A nanobody against riboflavin kinase

The starting design was a nanobody set against a helix near the C-terminus of riboflavin kinase from Candidatus Uhrbacteria. All structures and binding effects here were computed, not measured, and may be mistaken.

Target: MKFSGMVIEGDKRGTALGFPTANLDTNIDLDPGVYAVWVHHLGERLEGVLCFGVKDAAGDMKCEVHLLDYVGNLYGCKLSIEVVGGRLSEIQELPDQDALRRKIEQDILKARLVLTS

Starting design: QVQLVESGGSLVQPGGSLRLSCAASGRTSGINIMGWFRQAPGKEREFVAAIKASGGRANYADSAKGRFTLSRDNTKNTVYLQMNSLKPDDTAVYYCAALIERVKDGPPDPEIYWGQGTQVTVSS

Numbering is sequential along each chain, not by an antibody scheme. The binder's Ile33, Phe37, Phe47, Ile112 and Trp114 covered the target helix around Leu109, Arg112 and Leu113. In CDR2, Lys52 and Asn59 met the target's tail, which ends in Thr116 and Ser117. In CDR3, Asp109 and Pro110 reached the target strand bearing Arg87 and Leu88.

1. The first step made L99M and D109S in CDR3. Leu99 had grazed target Lys110, Leu113 and Val114, while Asp109 had formed a salt bridge with target Arg87. Predicted binding worsened. No reliable pose emerged; losing the charge pair may have mattered, but the mutations could not be judged separately.

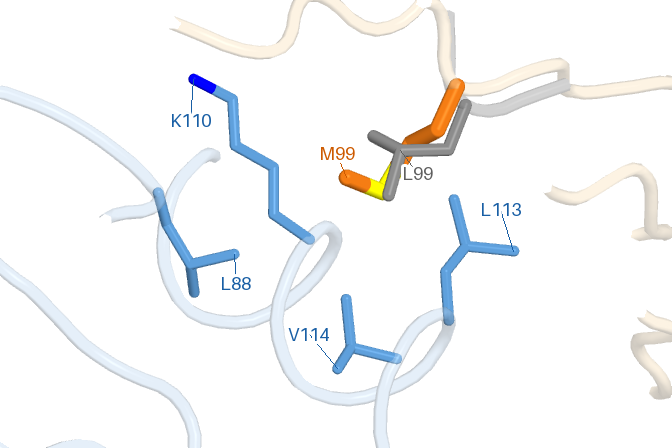
L99M near target Leu88, Lys110, Leu113 and Val114, with the old side chain gray, the new one orange and the target's residues blue. The close-ups each come from a single predicted structure, whose polar contacts are dashed; only those that persist from model to model count as bonds in the text.

2. A50Y in CDR2 came with A97M in CDR3. Both alanines had lightly touched target Leu113, and Ala50 also Thr116. Relative to the running best, modelled binding moved sharply downward. The variant could not be placed with confidence, perhaps because the larger side chains left too little room for the helix.

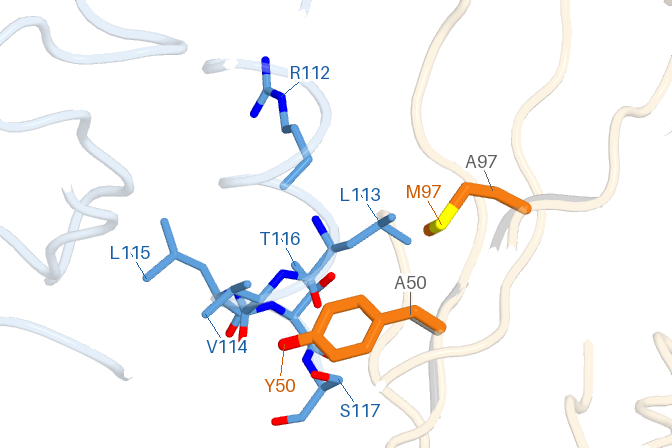
A50Y and A97M, laid onto the earlier pose beside target Arg112 through Ser117.

3. A50V and K52Y altered CDR2, where Ala50 lay near target Leu113 and Thr116, and Lys52 rested against Ser117. With these mutations, expected binding went down steeply. The pose was again uncertain. Crowding at the end of the helix was plausible, from either residue.

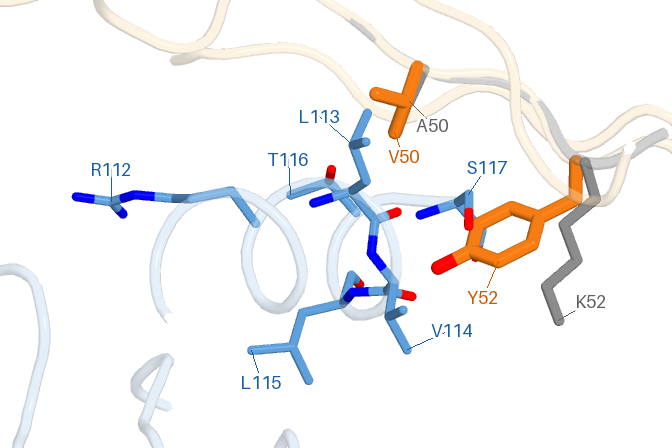
K52Y and A50V, laid onto the earlier pose near target Leu113, Thr116 and Ser117.

4. I33T in CDR1 was paired with P107I in CDR3. Ile33 had contacted target Leu113, Val114 and Ser117; Pro107 had no steady partner. Predicted binding improved, and this became the running best. Thr33 kept only Leu113, while Ile107 lay against target Arg87. Binder Lys104 gained a salt bridge to target Glu90, and Pro108 a backbone hydrogen bond to Arg87, although Asp109 lost its salt bridge. CDR3 seemed to have resettled along the strand, but neither mutation could take sole credit.

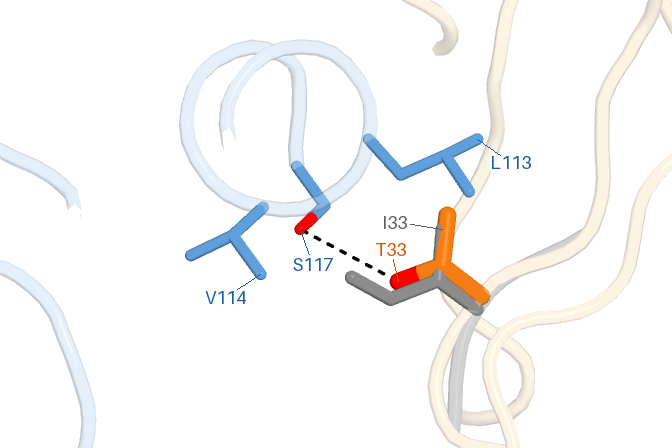
I33T beside target Leu113, Val114 and Ser117.

5. D109G and I112M changed CDR3. Asp109 now only skimmed target residues 87 to 90, whereas Ile112 sat against target Leu109, Lys110 and Leu113. Modelled binding fell far below the running best. No dependable pose was found. Glycine may have loosened the loop, or flexible methionine may have fitted the helix less well than branched isoleucine.

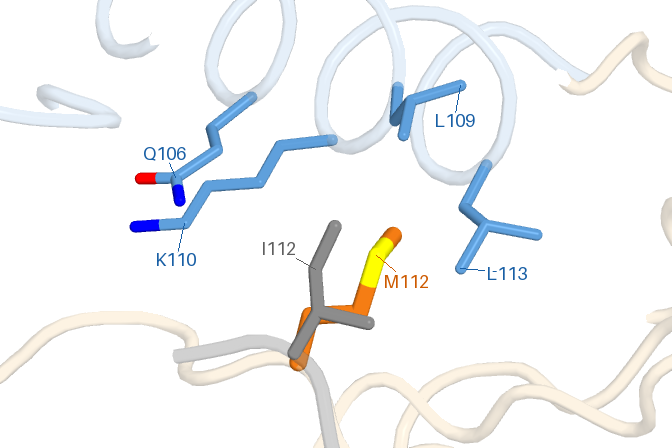
I112M beside target Gln106, Leu109, Lys110 and Leu113.

6. I107W and P110E replaced CDR3 residues facing the strand. Ile107 had touched target Arg87; Pro110 had touched Leu88 and hydrogen-bonded through its backbone to target Lys110. Expected binding dropped heavily. The binding geometry was unresolved, though a carboxylate beside nonpolar Leu88 would plausibly be costly.

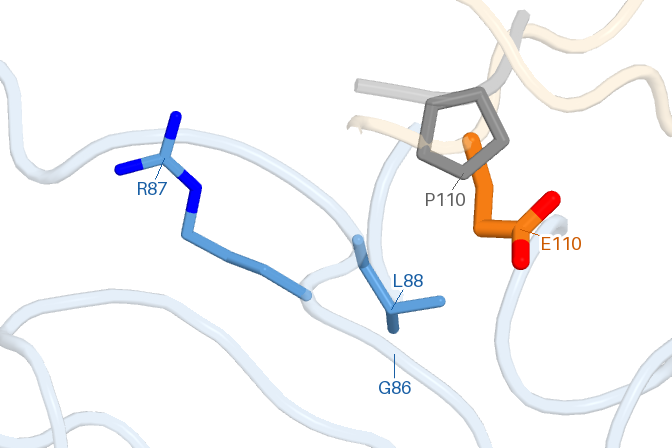
P110E beside target Gly86, Arg87 and Leu88.

7. T33S and I112V each removed a methyl group. Thr33 had met target Leu113, and Ile112 target Leu109, Lys110 and Leu113. Predicted binding held about level, and the running best was retained. Ser33 hydrogen-bonded to the backbone of Leu113, Val112 lost touch with Leu109, and binder Lys52 reached target Thr116. Small gains and losses may have cancelled.

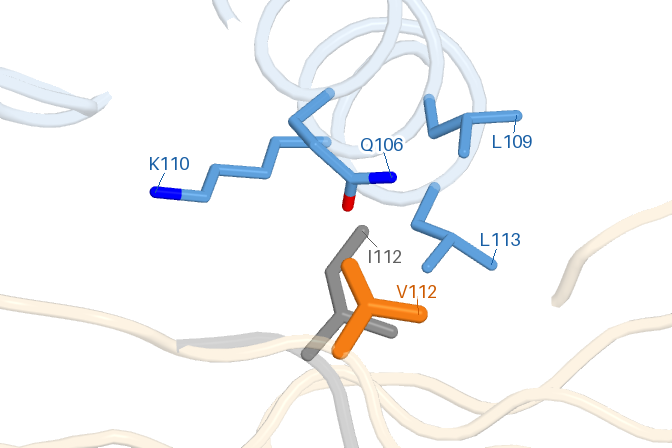
I112V beside target Gln106, Leu109, Lys110 and Leu113.

8. L99F was made alone, at a CDR3 residue that leaned on target Lys110. In the model, binding moved far downward. No trustworthy pose remained, suggesting that the space beside the helix suited leucine but not a rigid aromatic ring.

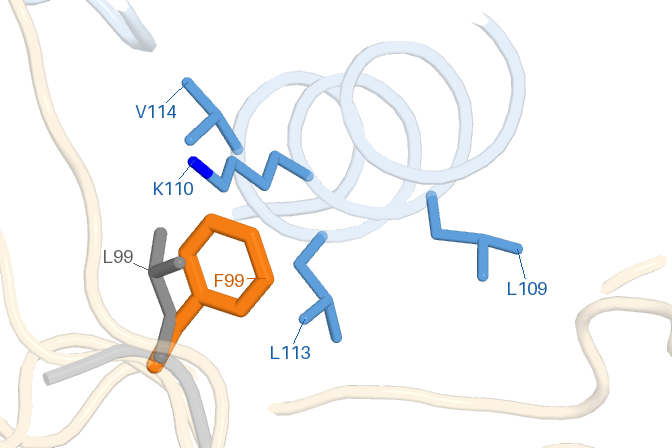
L99F, laid onto the earlier pose near target Leu109, Lys110, Leu113 and Val114.

9. K52Y was combined with L99F. Lys52 had no lasting contact in the running best, and Leu99 lay against target Lys110. Expected binding again went down greatly, with no clear pose. Since L99F alone had done likewise, little could be learned about the tyrosine.

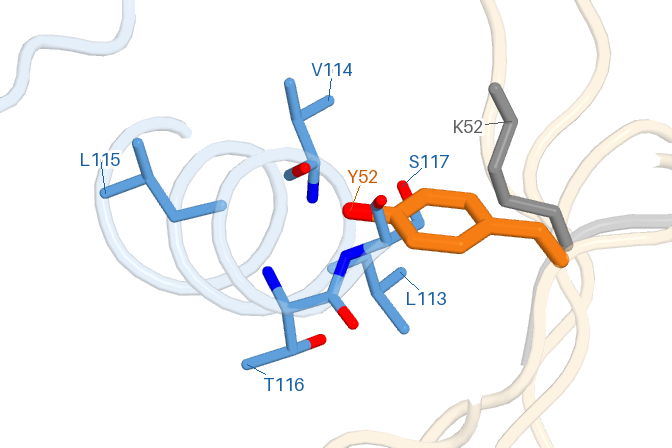
K52Y, laid onto the earlier pose near target Leu113 through Ser117.

10. T33I restored the original CDR1 residue, and D109E lengthened the acid in CDR3. Thr33 had contacted target Leu113, while Asp109 had brushed target residues 87 to 90. Predicted binding worsened. Ile33 regained Val114, and Glu109 met Leu88 and Ser89 but came close to target Glu90. Repulsion between these acids, and the loss of binder Pro108's hydrogen bond to Arg87, may have outweighed the added packing.

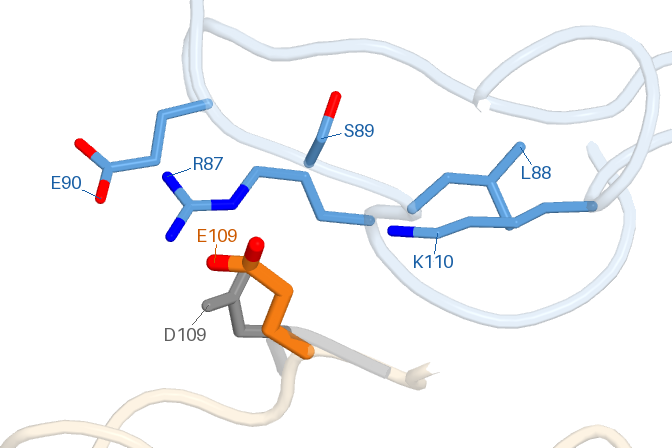
D109E among target Arg87, Leu88, Ser89, Glu90 and Lys110.

11. P110W was made alone in CDR3, where proline had touched target Leu88 and made a backbone hydrogen bond to target Lys110. Modelled binding moved strongly upward, giving a new running best. Trp110 kept those contacts, added Gly85, Gly86 and Val114, and hydrogen-bonded to the backbone at Val84 and Gly86. Its own backbone paired with that of Arg87, while binder Pro108 lost its bond there. Binder Lys52 also gained a hydrogen bond to target Thr116.

The indole probably filled a hollow between strand and helix, offering both a broad nonpolar face and a hydrogen-bond donor. Removing proline also freed a backbone NH, but the glutamate of step 6 had done so too, which pointed to the side chain.

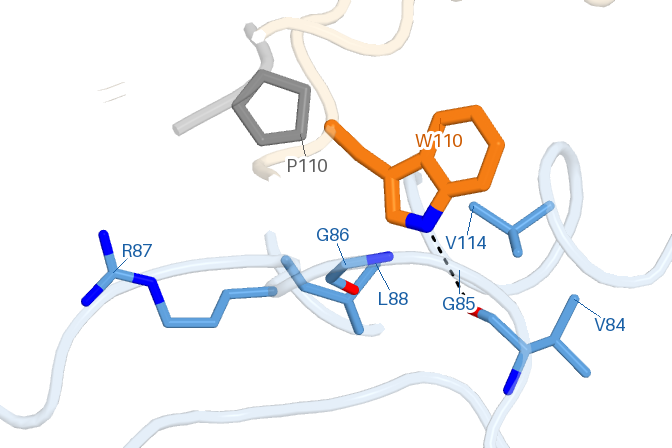
P110W among target Val84, Gly85, Gly86, Arg87, Leu88 and Val114.

12. V103L and D109N followed in CDR3. Val103 had no steady contact; Asp109 had recovered its salt bridge with target Arg87 but lay near target Glu90. Expected binding went up, and both mutations joined the running best. Leu103 remained unengaged, while Asn109 touched and hydrogen-bonded to Arg87. The neutral amide probably kept a polar link without repelling Glu90, and binder Asp105 no longer lay close to that acid either. An indirect effect of Leu103 could not be excluded.

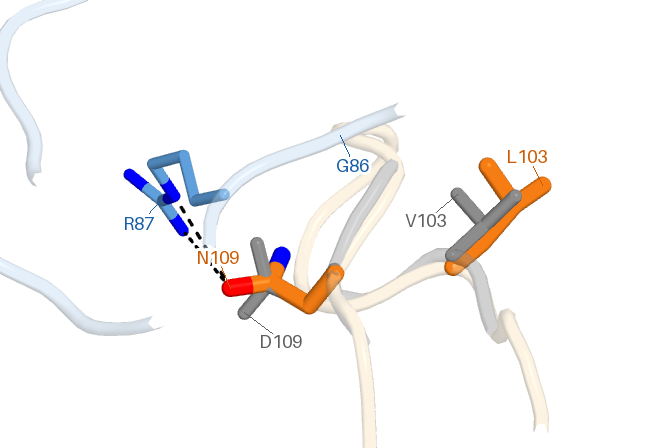
D109N and V103L, with target Gly86 and Arg87.

13. K52R and R57S altered CDR2. Lys52 had touched target Thr116 and hydrogen-bonded to its backbone, while Arg57 had grazed Ser117. Predicted binding worsened. Arg52 and Ser57 made essentially the same contacts, which therefore did not explain the decline.

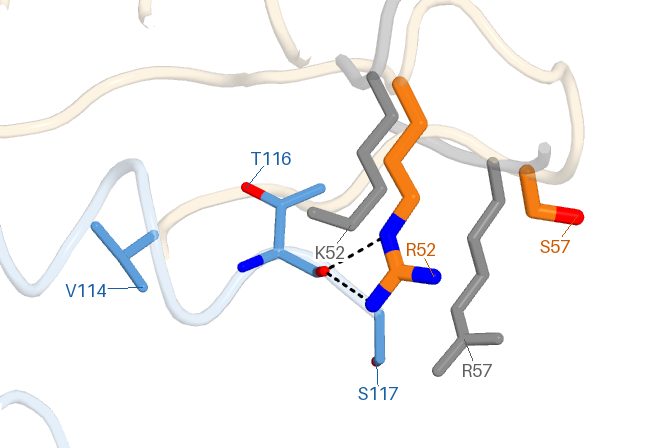
K52R and R57S near target Val114, Thr116 and Ser117.

14. G35R in CDR1 came with R57E in CDR2. Gly35 had only just reached target Leu113, and Arg57 target Ser117. Modelled binding moved far downward. Arg35 hydrogen-bonded to the backbone of Leu113 and met Ser117, while Glu57 had no steady partner. Binder Thr33 lost target Leu113, Phe37 lost target Leu109, and Glu44 lost its salt bridge to target Arg101. Despite some new contacts, the long arginine may have pushed the helix out of its seat.

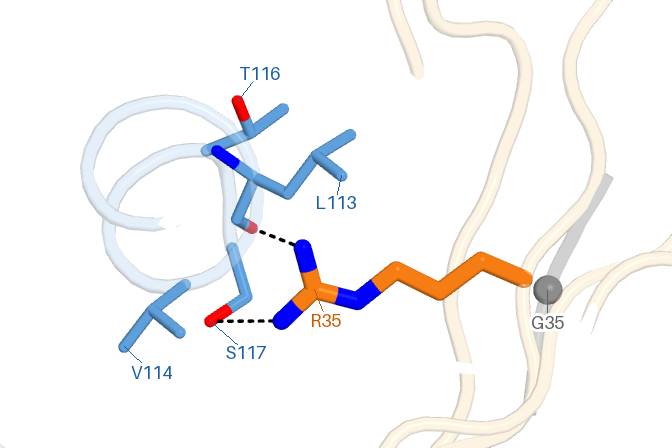
G35R near target Leu113, Val114, Thr116 and Ser117, with the old binder laid onto the new pose.

15. E101L and I107W changed CDR3. Glu101 had hydrogen-bonded to the backbone of target Gly86, and Ile107 had rested on Arg87. Expected binding went down. Leu101 merely brushed Gly86, Trp107 touched target Asp31 and Arg87, and binder Glu44 lost its bridge to target Arg101. The extra aromatic surface apparently did not repay the lost polar links.

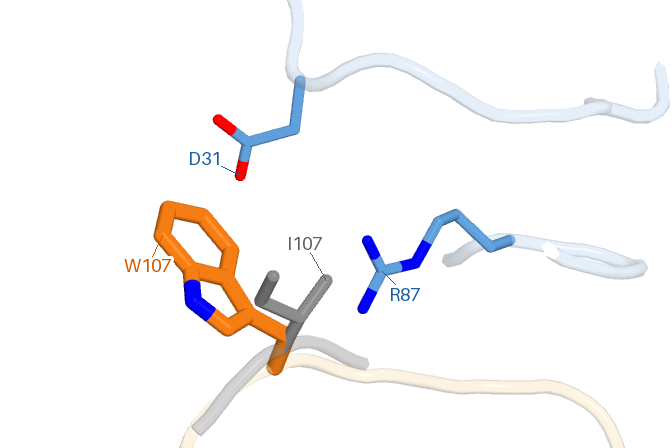
I107W beside target Asp31 and Arg87.

The best design overall was that of step 12, carrying I33T, V103L, P107I, D109N and P110W. It had a confidently modelled interface and was predicted to bind far better than the start.

Final design: QVQLVESGGSLVQPGGSLRLSCAASGRTSGINTMGWFRQAPGKEREFVAAIKASGGRANYADSAKGRFTLSRDNTKNTVYLQMNSLKPDDTAVYYCAALIERLKDGIPNWEIYWGQGTQVTVSS

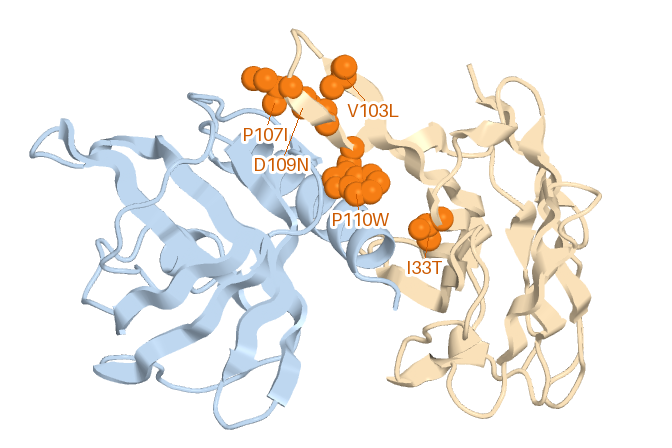
The final complex, with the target pale blue, the binder pale orange and the side chains that differ from the start as orange spheres.

The predictions favored a binder that gripped both helix and strand. The clearest preference was for tryptophan at binder position 110, between target Leu88 and Val114 and bonded to the neighboring backbone. Along target Arg87, they favored Ile107 and neutral, polar Asn109, flanked by binder Glu101 bonding to target Gly86 and Lys104 pairing with Glu90. The helix face at target Leu109 and Leu113 was best covered by binder Phe37, Leu99, Ile112 and Trp114, with a small polar residue at 33. Binder Lys52 held target Thr116, and Glu44 paired with target Arg101.

The predictions disfavored phenylalanine at binder position 99. Less certainly, since these changes came in pairs, they argued against enlarging Gly35, Ala50 or Ala97, against tryptophan at 107, against acids at 109 or 110, and against giving up the hydrogen bond of Glu101.